Q: What is the target?

A: It is a C_GCAxxG_C_C family protein from Eubacteriales.

Q: Here is the target sequence: MESRIEQAIARHHKGYNCAQAIVCTYADLFGVDEQTAYKMSEAFGFGMGMMEVCGALTGGLMLAGLQNSAGVETPGSTKATTYKIDRTLGEAFSKATGSLLCSELKGRDTGTMLCSCDDCIRHAARIIEEKLLADAQ

And here is the starting design, a 67-residue minibinder: GILKIYEQYSPTEAFEFAIYEFLENGEDNPELQEQAKYIEENFAKMSPEERRKQSLELIRKVREAAQ

Where do they meet?

A: The site spans helices and loops of the target. From the binder's first helix, Thr12 hydrogen-bonds to target His12, Glu13 meets target Lys106 and Cys117, and Glu16, Phe17 and Tyr20 gather around target Phe46. In the binder's opening loop, Ile2 and Ile5 touch target Gly111, while Tyr9 hydrogen-bonds to the backbone of target Lys106. All structures and binding outcomes here come from prediction, not measurement.

Q: What do Y9F, in the opening loop, and F43S, in the second helix, do?

A: They are predicted to weaken binding. Lacking the hydroxyl, binder Phe9 loses the hydrogen bond to target Lys106 and only grazes Met113. Binder Ser43 gives up the contact with target Gly15. Either loss could matter.

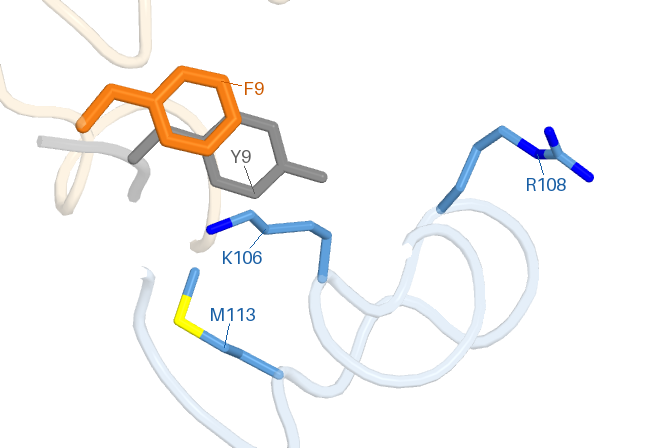
Y9F is shown with the old side chain gray, the new one orange, and target Lys106, Arg108 and Met113 blue. Here and below, any dashes link polar atoms that lie close in one sampled model; the discussion ignores those that don't recur across predictions.

Q: What about E16D and Y20Q, in the first helix?

A: The pair ranks worse than the running best, still the starting design. Both new residues touch target Phe46, but binder Gln20 loses the tyrosine's contacts with target Met50, Met51 and Arg108. Glutamine probably covers this largely nonpolar patch less well.

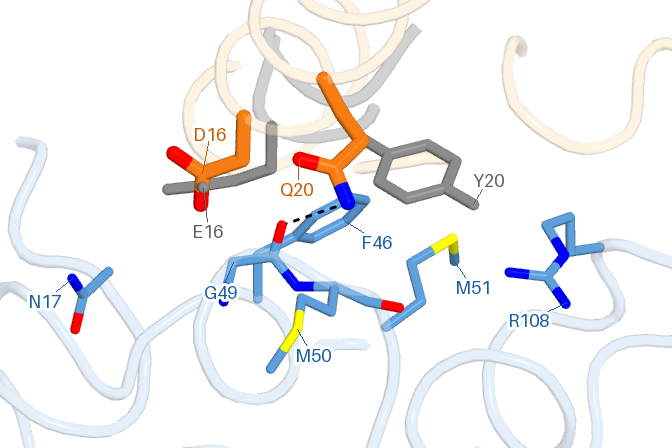
Y20Q and E16D appear with target Phe46, Met50, Met51 and Arg108.

Q: And E16H with its neighbor F17I?

A: They score far below the running best. Binder Phe17 ordinarily lies against target Phe46, Met51 and Arg108, but this variant cannot be placed reliably, so no new contacts explain the drop.

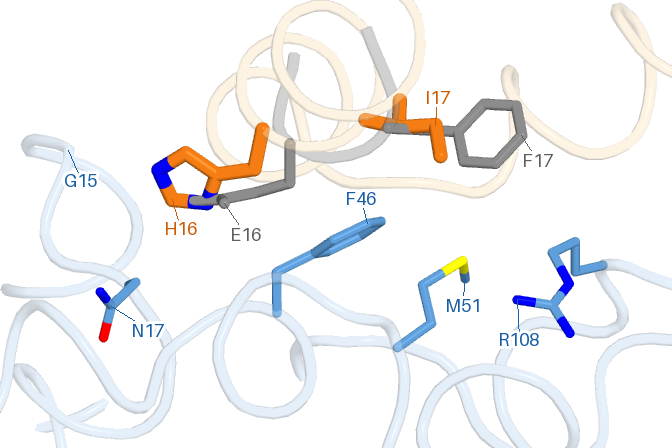
F17I and E16H appear with target Phe46, Met51 and Arg108.

Q: How do two tyrosines, I5Y and E16Y, fare?

A: They rank far worse, with no dependable binding arrangement. The rings might crowd target Gly111 or Phe46, which the original residues touch, but that is conjecture.

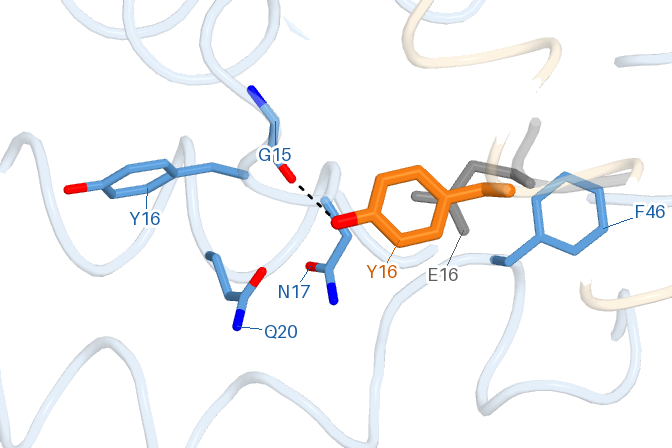
E16Y is shown with target Gly15, Asn17 and Phe46.

Q: What happens with E16Q and F17Y?

A: The ranking hardly moves, and neither mutation is kept. Binder Gln16 still touches target Phe46, and binder Tyr17 retains target Phe46, Met51 and Arg108. The patch apparently accepts the lost charge and added hydroxyl.

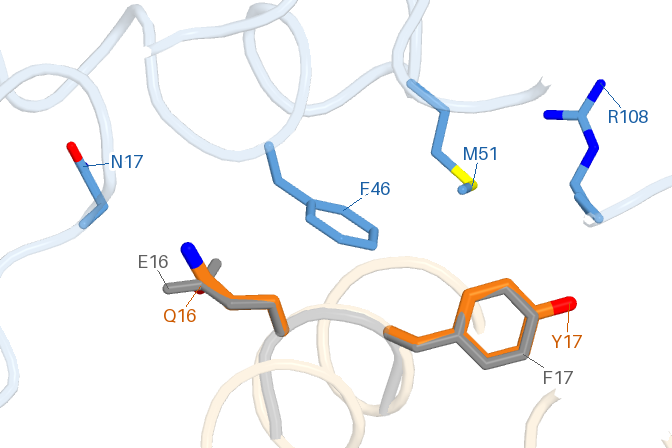
F17Y and E16Q appear with target Phe46, Met51 and Arg108.

Q: And E16V with F17M, at the same positions?

A: These are predicted to destabilize the complex greatly. No trustworthy placement replaces the old packing around target Phe46. Valine's poor fit to helices or the loss of the aromatic ring could contribute.

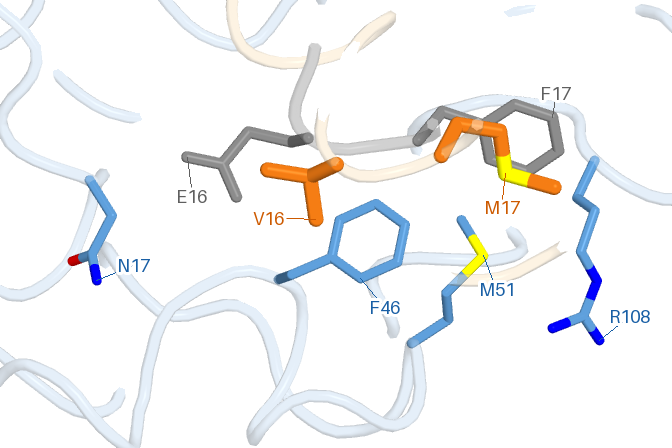
F17M and E16V appear with target Asn17, Phe46 and Met51.

Q: What does E13Y, also in the first helix, do alongside E16Q?

A: The pair scores below the running best. Binder Tyr13 adds contacts with target Phe46 and Cys102 but loses the hydrogen bond to the Cys117 backbone. Binder Gln16 also reaches target Asn17. Touching more residues does not ensure a better prediction.

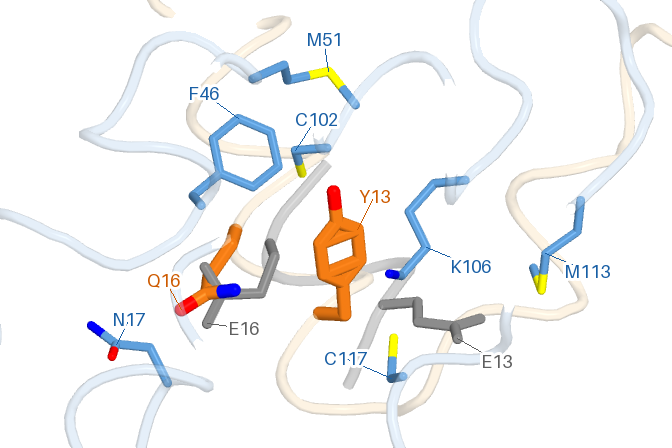
E13Y and E16Q appear with target Asn17, Phe46, Cys102 and Cys117.

Q: How about E13F with F17L?

A: This round is roughly a tie, so the running best stays. Binder Phe13 reaches target Phe46 and Cys102, while binder Leu17 keeps only target Phe46. Binder Tyr20 loses its hydrogen bond to target Arg108, but binder Ile5 touches more of the target's loop. Gains may offset losses.

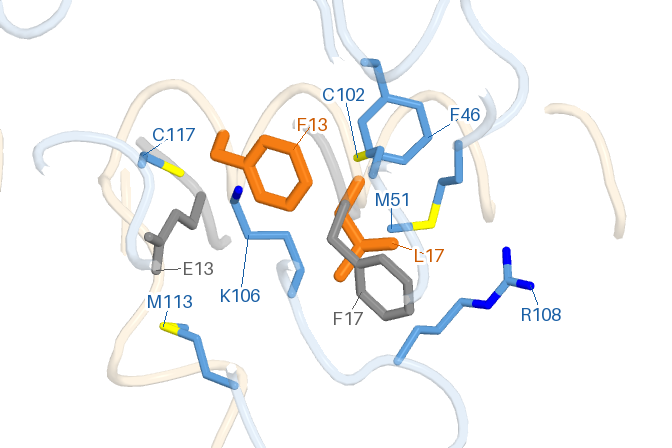
E13F and F17L appear with target Phe46, Met51, Cys102 and Arg108.

Q: What about glutamines in the loop and first helix, I5Q and T12Q?

A: They rank about the same and are not kept. Binder Gln5 only brushes target Gly111, and binder Gln12 rests against target His12 and His13 without threonine's hydrogen bond. A new bond from binder Gln8 to the target Gly111 backbone may compensate.

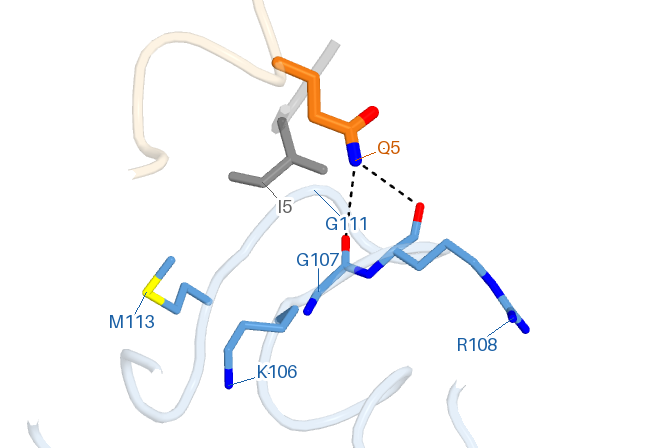
I5Q is shown with target Gly107, Arg108 and Gly111.

Q: And E13D with Y20F?

A: They are predicted to weaken binding. Binder Phe20 keeps the nonpolar packing but has no hydroxyl for target Arg108. The shorter binder Asp13 loses target Lys106 and hydrogen-bonds to target His12 instead of Cys117. The two effects cannot be separated.

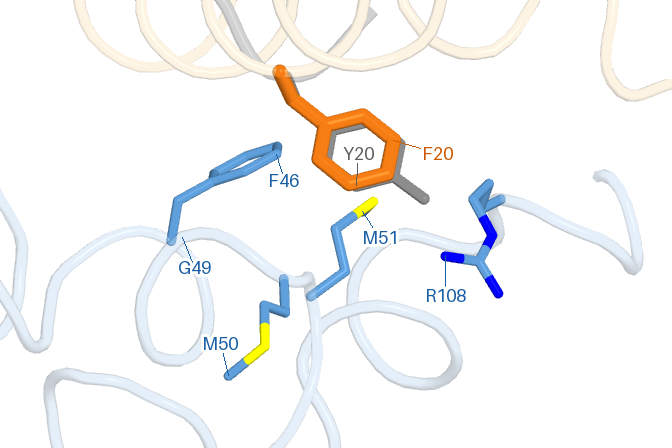
Y20F is shown with target Phe46, Met50, Met51 and Arg108.

Q: What comes of E13Q and E16K?

A: They rank far worse, and the binder's position becomes uncertain. Removing two negative charges and adding a positive one may suit a site bearing target Lys106 and Arg108 poorly.

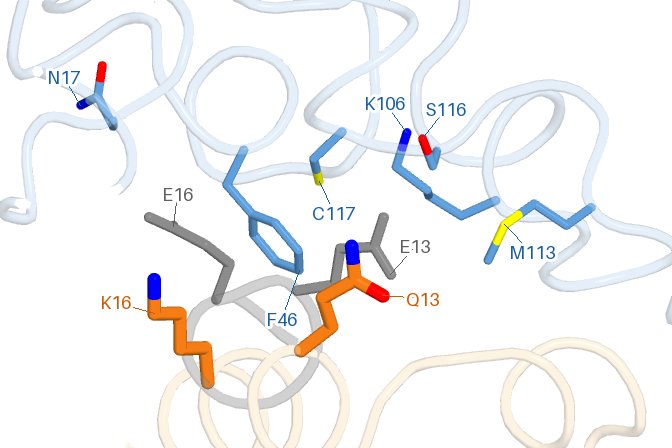
E13Q and E16K appear with target Phe46, Lys106 and Cys117.

Q: How do T12H and Y20N, two helical turns apart, compare?

A: They score far below the running best, with no reliable placement. The original residues hydrogen-bond to target His12 and Arg108. Asparagine is probably too small to replace tyrosine's packing, though the new histidine may also contribute.

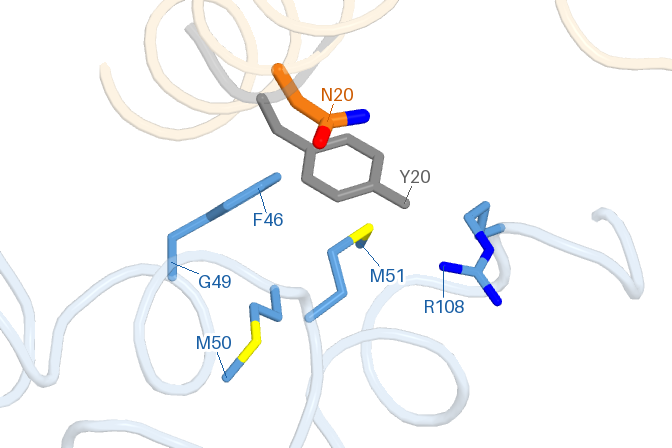
Y20N is shown with target Phe46, Met50, Met51 and Arg108.

Q: What about I2Q, near the chain's start, with E13R?

A: They are predicted to destabilize the complex sharply, leaving no credible contacts to inspect. Binder Glu13 lies against target Lys106, so an arginine there could be repelled.

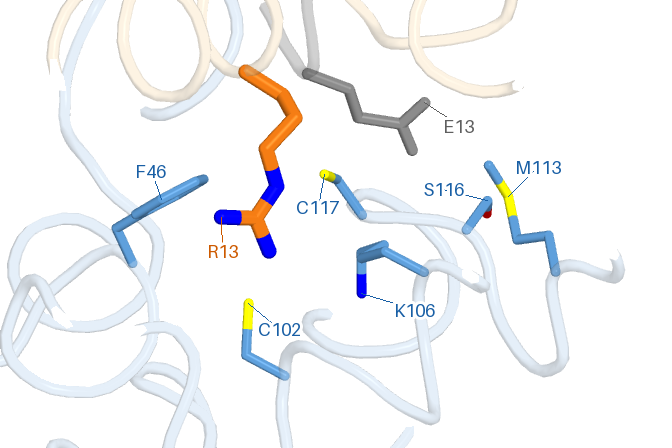
E13R is shown with target Lys106, Met113 and Cys117.

Q: And two histidines, I2H and E16H?

A: Predicted binding is essentially unchanged, and neither is kept. Binder His2 lets go of target Gly111, while binder His16 keeps target Phe46 and adds Asn17. This suggests the earlier drop with E16H owes more to F17I, or to that combination.

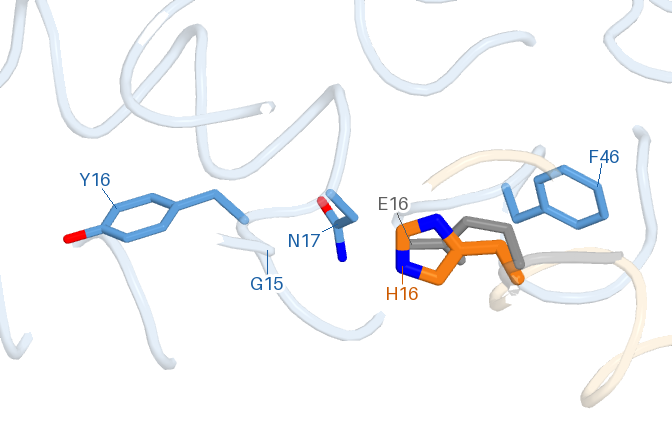
E16H is shown with target Asn17 and Phe46.

Q: What do A14V and E21L do in the first helix?

A: They score about level with the running best, which stays. Neither position steadily touches the target before or after. Nearby, binder Glu13 gains a salt bridge to target Lys106 and loses its hydrogen bond to Cys117, perhaps an even trade.

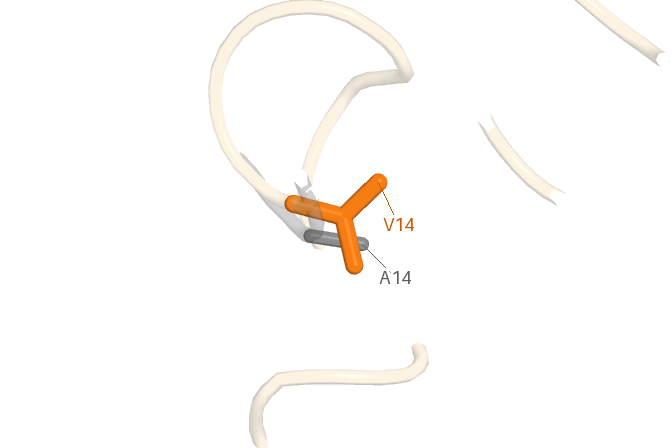
A14V is shown with no target residue close enough to draw.

Q: What happens with T12Y and its neighbor E13L?

A: They rank far worse than the running best. The binder has no well-defined position, so the new contacts are unknown. Leucine's side chain cannot replace binder Glu13's hydrogen bond to target Cys117, and tyrosine may be too bulky where binder Thr12 meets target His12.

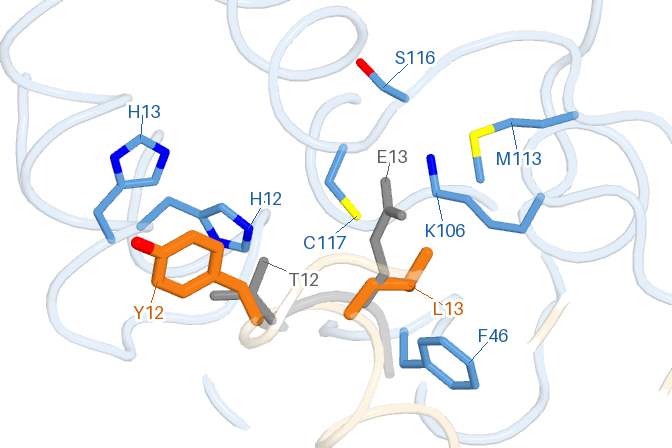
E13L and T12Y appear with target His12, His13, Lys106 and Cys117.

Q: How about L3N in the opening loop and E57Q in the third helix?

A: They are predicted to strengthen binding, and both enter the running best. Binder Leu3 has no steady contact, whereas Asn3 hydrogen-bonds to the backbone of target Arg108 and rests against Gly111. Binder Tyr20 also gains packing against target Arg108. A small amide suits exposed loop backbone, and binder position 57 stays out of contact, so L3N is the likelier cause, though it is not tested alone.

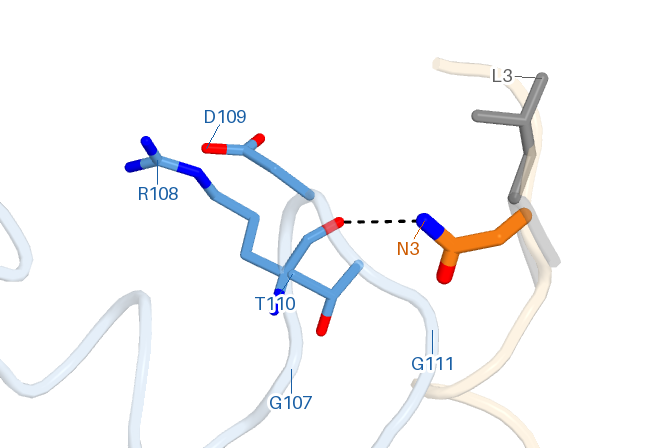
L3N is shown with target Arg108, Asp109, Thr110 and Gly111.

Q: What do I2F and S10G, both in the opening loop, do?

A: They score above the running best and are carried forward too. Neither position holds a steady target contact, before or after. Elsewhere, binder Ile5 gains target Met113, and binder Thr12 gains target Gly15 and a hydrogen bond to the target His12 backbone. Binder Glu13 loses target Lys106 and its bond to Cys117. Glycine's flexibility might let the helix settle differently, but the contacts do not clearly explain the gain.

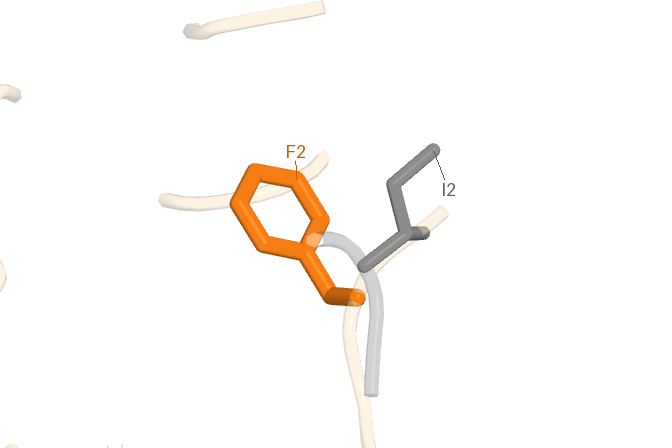
I2F is shown with no target residue near enough to draw.

Q: And I5F in that loop, with R51K in the third helix?

A: They are predicted to weaken binding greatly, and neither is kept. Binder Phe5 keeps target Gly111 but trades Met113 for Gly107 and Arg108. Binder Asn3 loses its hold on that target loop, and binder Phe17 loses target Arg108, suggesting that the ring displaces them. Binder Arg51 hydrogen-bonds to the backbone of target Lys14, which binder Lys51 only grazes. Both mutations could contribute.

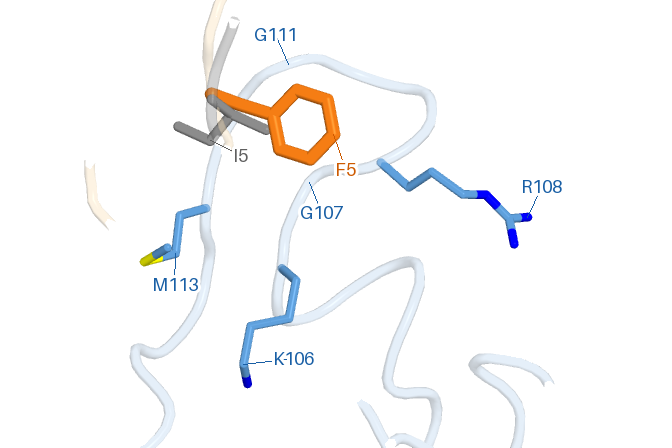
I5F is shown with target Gly107, Arg108, Gly111 and Met113.

Q: Which design is best overall?

A: The one carrying I2F, L3N, S10G and E57Q, which ranks far better than the start and has a confidently predicted interface. Its sequence is: GFNKIYEQYGPTEAFEFAIYEFLENGEDNPELQEQAKYIEENFAKMSPEERRKQSLQLIRKVREAAQ

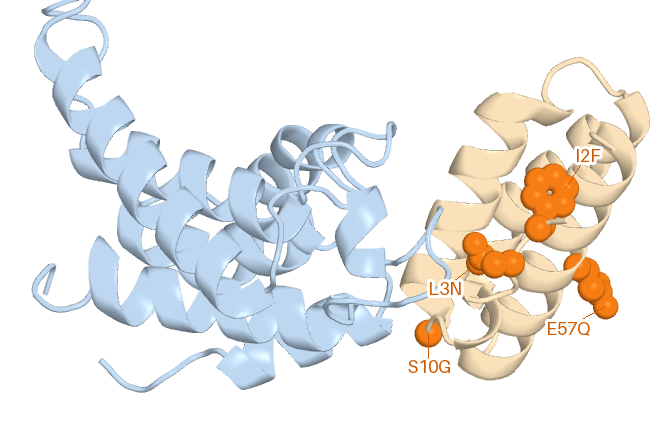
The whole final complex is shown with the target pale blue, the binder pale orange, and the side chains from I2F, L3N, S10G and E57Q as orange spheres.

Q: What does this target want from a binder?

A: The predictions favor a helix presenting aromatic rings to target Phe46, Met50, Met51 and Arg108: phenylalanine or tyrosine at binder position 17, and tyrosine at 20, whose hydroxyl reaches target Arg108. Binder position 16 accepts glutamate, glutamine or histidine in some combinations.

Around that core, they favor hydrogen bonds to the target's backbone: binder Asn3 to target Arg108, binder Tyr9 to target Lys106, binder Thr12 to target His12, and binder Arg51 to target Lys14. Binder Ile5 supplies nonpolar packing against target Gly111 and Met113, and binder Glu13 lies between target His12 and Cys117.

They disfavor variants with rings at binder positions 5 or 12, positive charges at 13 or 16, or smaller polar residues at 20. Because the mutations come in pairs, each of these single-position preferences remains an inference.